The binder covers a surface of helices and loops on a DUF4123 domain-containing protein from Dickeya, where aromatic and aliphatic side chains lie among charged ones. These structures and outcomes are computed predictions, with no affinity measurements behind them.

The target sequence is: MSNSSEPDTAFDDFLALSALLTGFSQFELTGTGLTREYFTWLQHAAATPFKQLLHDFSAQPDDDALRLNWLEATVLTSLTLGPVARSLLRLWYTGQWVPITSVPDAAYFLSDAAWREALIWQAIHAHPQAIRQQEFGAWAEPPIAEWRTRG

The starting minibinder, 71 residues long, is: MKKSRRREKLRKLLRKELRKHKSKDSKSPKEFFKDVLNSEDFKKALVALLLDEDTRPKGKGKIVQVLIEVI

Here is the predicted structure of the unmutated complex.
Amino acid sequence: MSNSSEPDTAFDDFLALSALLTGFSQFELTGTGLTREYFTWLQHAAATPFKQLLHDFSAQPDDDALRLNWLEATVLTSLTLGPVARSLLRLWYTGQWVPITSVPDAAYFLSDAAWREALIWQAIHAHPQAIRQQEFGAWAEPPIAEWRTRG
Amino acid sequence: MKKSRRREKLRKLLRKELRKHKSKDSKSPKEFFKDVLNSEDFKKALVALLLDEDTRPKGKGKIVQVLIEVI
């Protein structure tokens, strides 16, 4: 039996929830390399509401259609769980975190990997490298401004 | 698969909007990305793309509406 500081069940639930919420497969989300970072972050930044969201998710029938109905009808309309799901959805799609108790204009990029691997790039068939061509030239020089962000 | 052609047109428009902002004011990658995400033309094209079925999220539309609201 492996002894882990994080329950495997909770992480598996997080990955399944994220897949339903974002519309990307668990395989695609794993490919971003962000799943553990985001899981750990949500445990800190959304704490009790995040734990409740995962618990309630695990209590739903193991059926995608029923889980999607539940997400739309119950979670996204919930005063306590809705903000978690909304911030998680934005985090996945843009790499930006919106604090649960703040308005969206308080958004900030969680990490450098978060914005580079944000799902929006896959959705529009673009690459952050194309956006970063000027920065690639700056990469040959010290890329101080880019690396000073909290990512 | 006429919708796949429409999606490609929307993606081309989105990539064009990215290039427009890049050549105009490219200070840092994160600030550029933030400016693009706040662009109404970019948002409008992104919304059209996300609403064009066989996209993500795959929910019944409420999740897509929420995605539009949070971006």

Its first three helices meet the target around W115, I120 and I124. A loop then passes target F24 and E28, and the fourth helix lies along target E72, R86 and Y93. Every edit changes a binder residue and is judged against the working design, the best so far.

Does L14V weaken or strengthen the binder's grip? It is predicted to strengthen it, and this becomes the working design. The smaller side chain in the first helix still touches target I124. Elsewhere, binder K30 gains a salt bridge to target D112 and binder L46 reaches target I120, while binder F33 leaves target T94. Trimming the leucine may let the helices settle more closely.

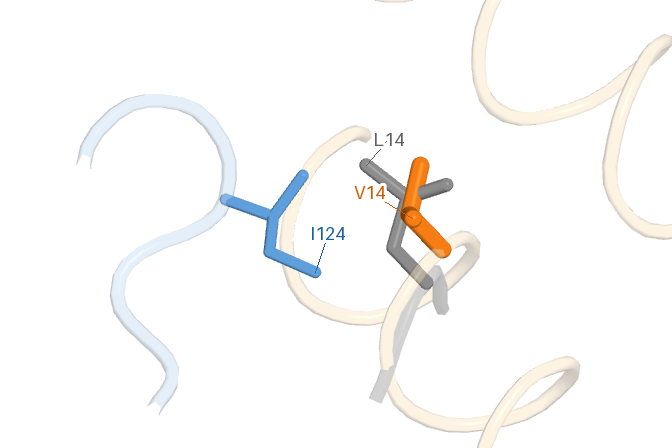
L14V beside target I124, with the old side chain gray, the new one orange and the target's residues blue. Each close-up shows one of several predicted models, with close polar atoms joined by dashes; the text follows the consensus of the predictions, so the two can differ.

Does K62Y make the binder bind better? No, it is predicted to bind worse. In the fourth helix, tyrosine touches target E72 and L76 as lysine does, but brings no positive charge to complement the glutamate. The preceding loop also loosens, with binder R56 losing target F24 and its salt bridge to target E28.

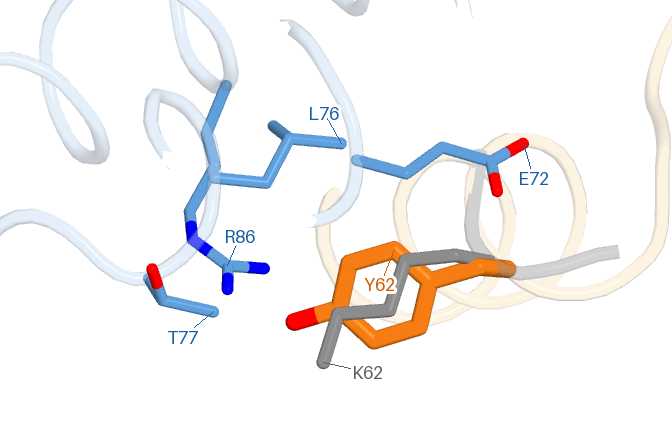
K62Y with target E72, L76, T77 and R86.

Do R56K and V70I damage the interface? Yes, predicted binding suffers. In the loop, lysine stays against target G23 and F24 but loses arginine's salt bridge to target E28 and its hydrogen bond to the G23 backbone. Keeping the charge does not preserve arginine's reach or bonding geometry. In the fourth helix, I70 adds target L89. Either edit could be responsible.

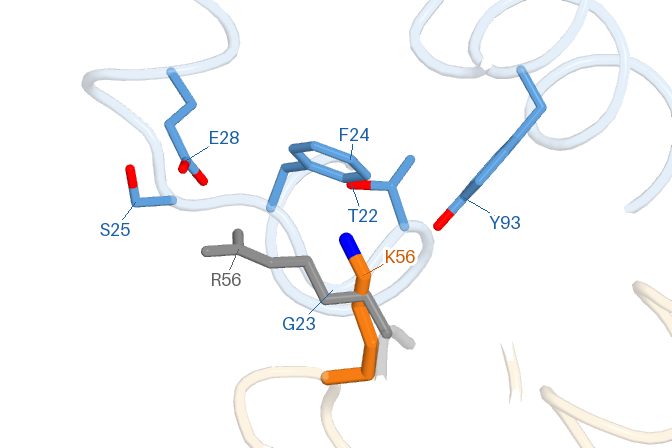
R56K with target G23, F24 and E28.

Imagine the working design with P29V and E69A: how would its affinity compare? Predicted affinity is lower. In the second helix, valine keeps proline's contacts with target W115 and E135. Alanine in the fourth helix gives up a marginal contact with target R86 and removes a negative charge near it. These small differences do not clearly explain the decline.

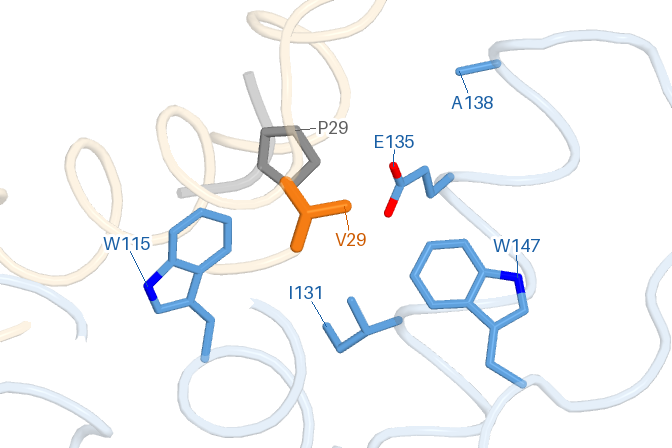
P29V with target W115, E135 and W147.

Are R11S and K34L together enhancing, neutral or detrimental? Detrimental, by prediction. R11 in the first helix hydrogen-bonds to the backbone of target A123 and lies against I124 and H125, whereas the short serine only grazes I124. In the second helix, L34 keeps lysine's contact with target F109. The pose shifts, and binder R15 loses its backbone bond to target I124. Shortening the arginine is a plausible but untested cause.

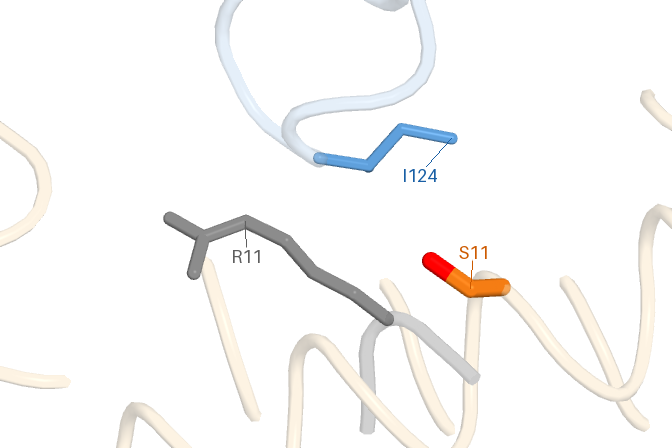
R11S near target I124, with the old binder laid onto the new pose.

What do F33V, R56Y and G61Y do to the grip? They are predicted to weaken it greatly. F33 in the second helix nestles among target F109, W115, I120, W121 and I131, while valine reaches only F109 and W121, probably underfilling this hydrophobic patch. Y56 trades the salt bridge with target E28 for hydrogen bonds to target Y93 and the T22 backbone. Y61, like the glycine, only brushes target E72. The pose shifts, and the blame cannot be divided.

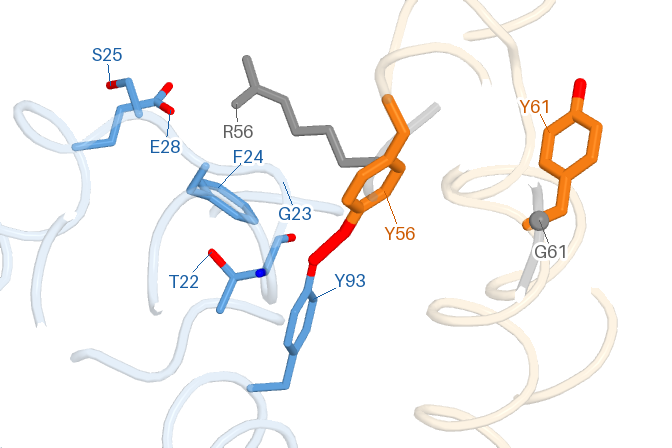
R56Y and G61Y with target T22, G23, E28 and Y93.

Does V70I alone improve binding? No, predicted binding drops. Isoleucine keeps valine's contacts with target R86 and R90 and adds L89, while binder P57 loses target T22. The extra bulk may nudge the fourth helix and its neighbouring loop, so a new hydrophobic contact need not be a net gain.

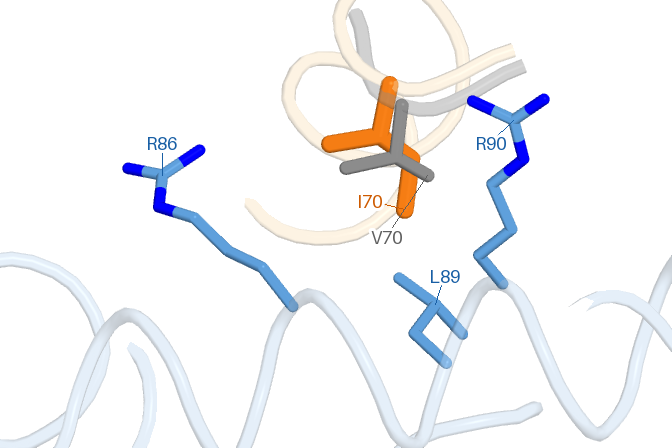
V70I with target R86, L89 and R90.

Does L37F harm the interface? Yes, binding is expected to suffer. The larger side chain in the second helix keeps target T94 and reaches I120, but binder F33 loses I120 and binder K30 loses target W115. The new ring seems to compete with its neighbour for the same surface.

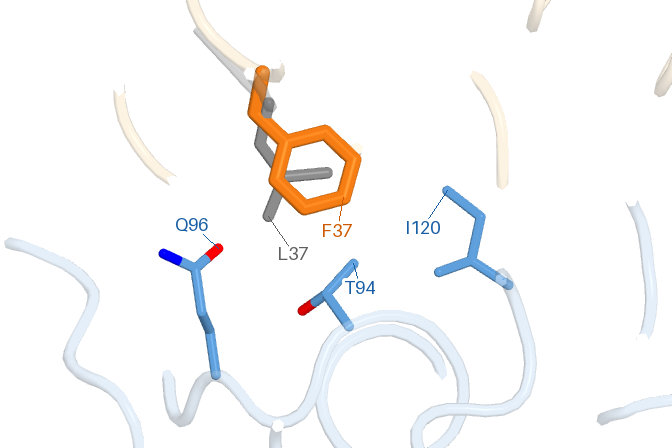
L37F with target T94, Q96 and I120.

How would affinity compare with H21F, K22A and R56T? It is predicted to be far lower. In the first helix, H21 has no stable target contact, but K22 hydrogen-bonds with target A130 and Q134. Alanine and threonine lack the reach and charge of K22 and the loop's R56. No reliable bound arrangement emerges, so the new contacts are unknown.

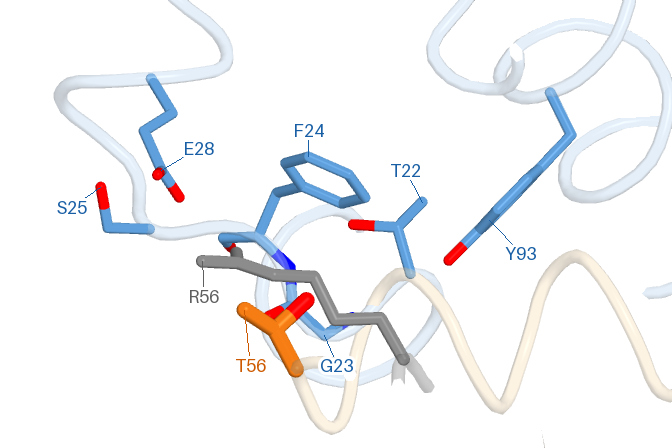
R56T near target G23, F24 and E28, with the variant laid onto the earlier design's pose.

How should R15E, L67K and E69Q be classed? As strongly detrimental in the prediction. R15E reverses the charge of a first-helix side chain that bonds to the backbone of target I124. In the fourth helix, L67K puts a charge where leucine meets target L89 and Y93, and E69Q neutralises a residue near target R86. The first two look chemically costly, but the modelled pose is too uncertain to check.

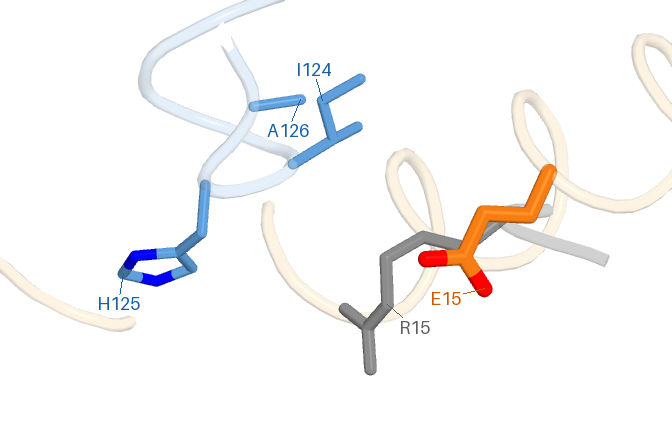
R15E with target I124, H125 and A126.

Does P57A loosen or tighten the grip? It is predicted to loosen it. This loop proline rests against target T22 and Y93, whereas alanine merely skims G23. The ring probably supplies both a packing surface and stiffness for the loop.

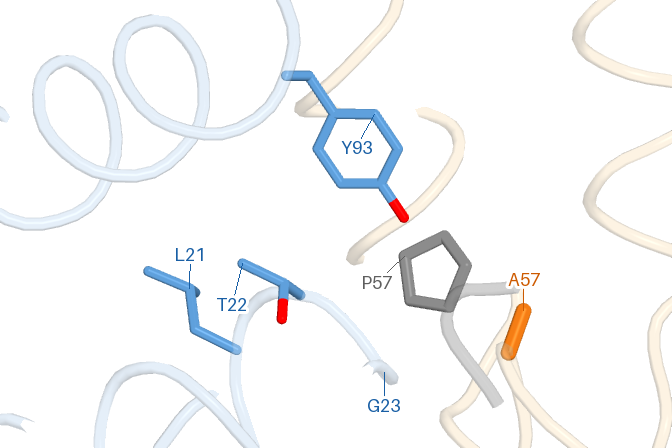
P57A with target T22, G23 and Y93.

Do S28K, R56W and G59I raise binding? No, predicted binding stays about the same, and the working design stands. All lie in loops. K28 loses serine's faint contact with target E135. W56 lies against target F24 and E28 without a salt bridge, while I59 gains target T22 and Y93. Binder K60 forms a salt bridge to target E72 as binder K30 loses its own to target D112. Gains may offset losses, and R56 is evidently replaceable in this combination.

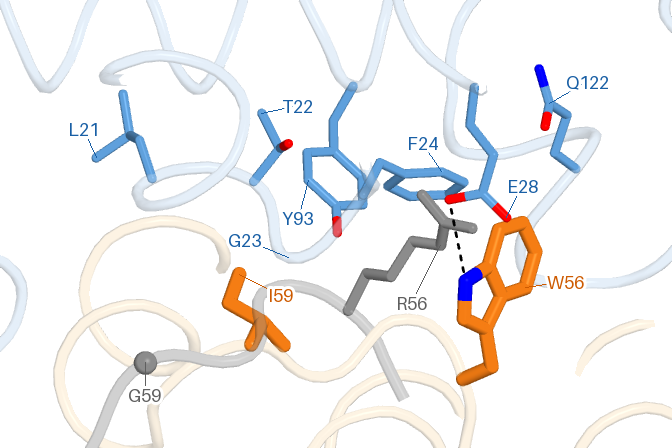
R56W and G59I with target T22, F24, E28 and Y93, the old binder laid onto the new pose.

Do L18Y and V66T damage the interface? No, they are predicted to benefit binding, and both enter the working design. In the first helix, L18 only grazes target W121 and I131, while tyrosine meets F136, a suitable aromatic partner. In the fourth helix, threonine keeps valine's branched shape and its contacts with target L76 and R86, adding L89. The pose shifts, and binder R7 takes over from R11 in bonding to the backbone of target A123. Neither edit can be credited alone.

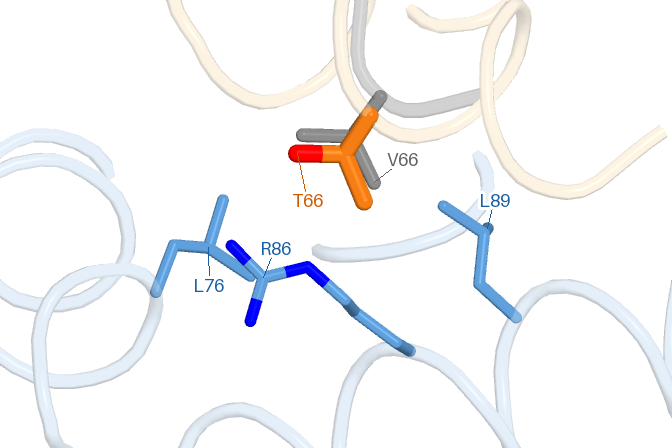
V66T with target L76, R86 and L89.

Imagine adding P29G, K30Q and K60R: how would affinity compare? Predicted affinity is higher, and all three are carried forward. In the second helix, glycine largely gives up proline's contact with target W115, and binder F32 now touches that ring, perhaps using the freed space. Q30 stays against target F109 and W115, replacing the salt bridge to D112 with a hydrogen bond. In the loop, R60 reaches target E72, where lysine has no lasting contact. Binder Y18 and R19 also gain target E135. The benefit belongs to the set.

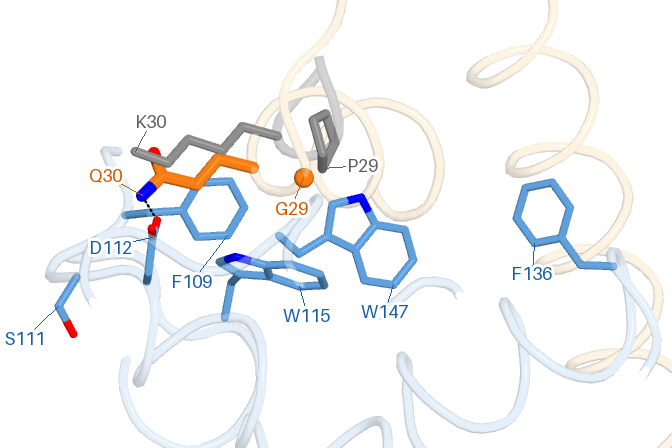
K30Q and P29G with target F109, D112, W115 and W147.

Are S26V, G59M and V70I enhancing, neutral or detrimental? They are predicted to be detrimental. In the loops, position 26 stays clear of the target, while methionine gains target T22 and Y93. I70 again adds target L89, but binder Y18 loses target W147 and binder F32 loses target W115. V70I is suspect from its earlier showing alone, though the others may contribute.

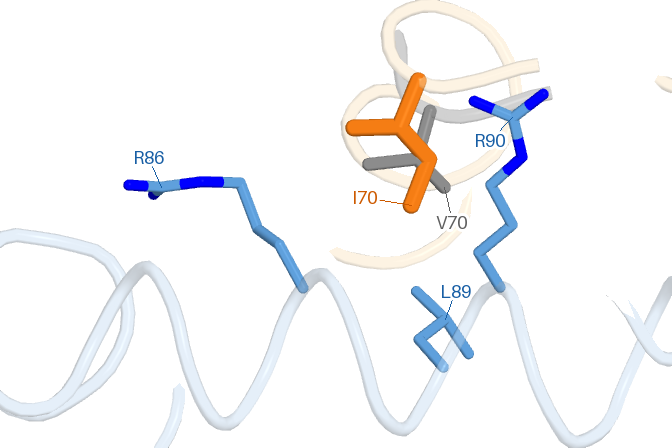
V70I with target R86, L89 and R90.

Do L10A and K34E weaken or strengthen the grip? They weaken it sharply in the prediction. Alanine in the first helix loses leucine's hydrophobic contact with target I124. E34 in the second still touches target F109, though with the opposite charge. The pose shifts and binder Y18 and R19 leave target E135. Lost packing, reversed charge or both could be the cause.

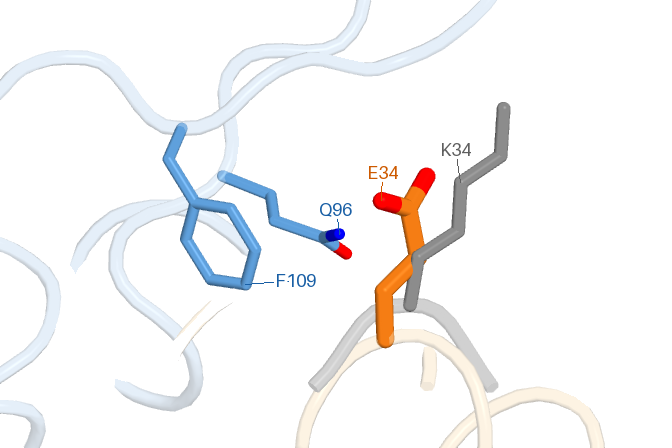
K34E with target Q96 and F109.

Do R7K, V70I and I71P improve binding? No, predicted binding is far worse. Lysine in the first helix loses arginine's bond to the backbone of target A123 and its contacts with I124 and H125. The pose shifts, I70 leaves target R86 and R90, and the terminal proline loses a faint contact with target Y93 and T94. Both ends of the binder lose contacts, so no single edit can be blamed.

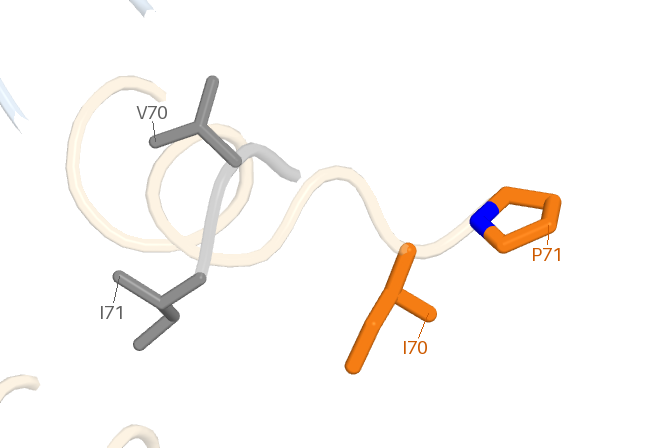
V70I and I71P, with the old binder laid onto the new pose and no target residue close enough to be drawn.

The best design carries L14V, L18Y, P29G, K30Q, K60R and V66T. It has a confidently modelled interface and is predicted to bind far better than the start.

Its sequence is: MKKSRRREKLRKLVRKEYRKHKSKDSKSGQEFFKDVLNSEDFKKALVALLLDEDTRPKGRGKIVQTLIEVI

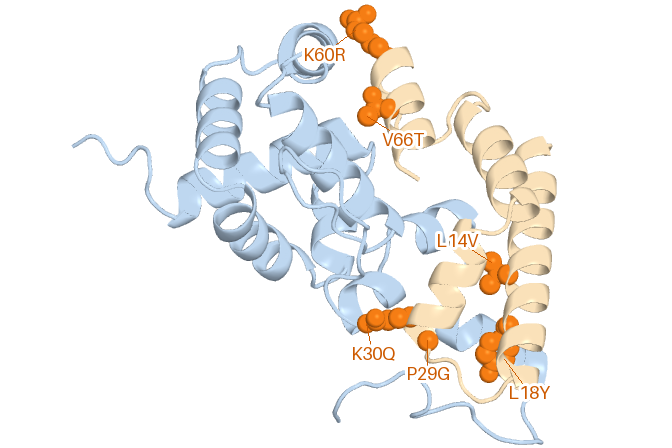
The whole final complex, with the target pale blue, the binder pale orange and side chains that differ from the start as orange spheres.

Against this target, the predictions favor arginines at binder positions 7 and 11 to bond with the backbone of target A123 and I124, with leucine at 10 and a compact valine at 14. Aromatic binder residues Y18, F32 and F33 cover the region around target W115, W121 and W147, while Q30 offers target D112 a hydrogen bond. Binder R19, R56, R60 and K62 face the target's acidic E135, E28 and E72. Along the fourth helix, modestly sized I63, T66, L67 and V70 suit the stretch from target L71 to Y93. Many of these preferences rest on combined edits or modelled contacts alone.

The single edits give the clearest cautions: the predictions disfavor enlarging binder L37 to phenylalanine or V70 to isoleucine, trimming P57 to alanine, and replacing K62 with tyrosine. Shrinking binder F33 or L10 and putting a charge at 67 also look risky. Added bulk can cost a neighbour its contact, so the predictions favor side chains that fit without unseating the rest of the interface.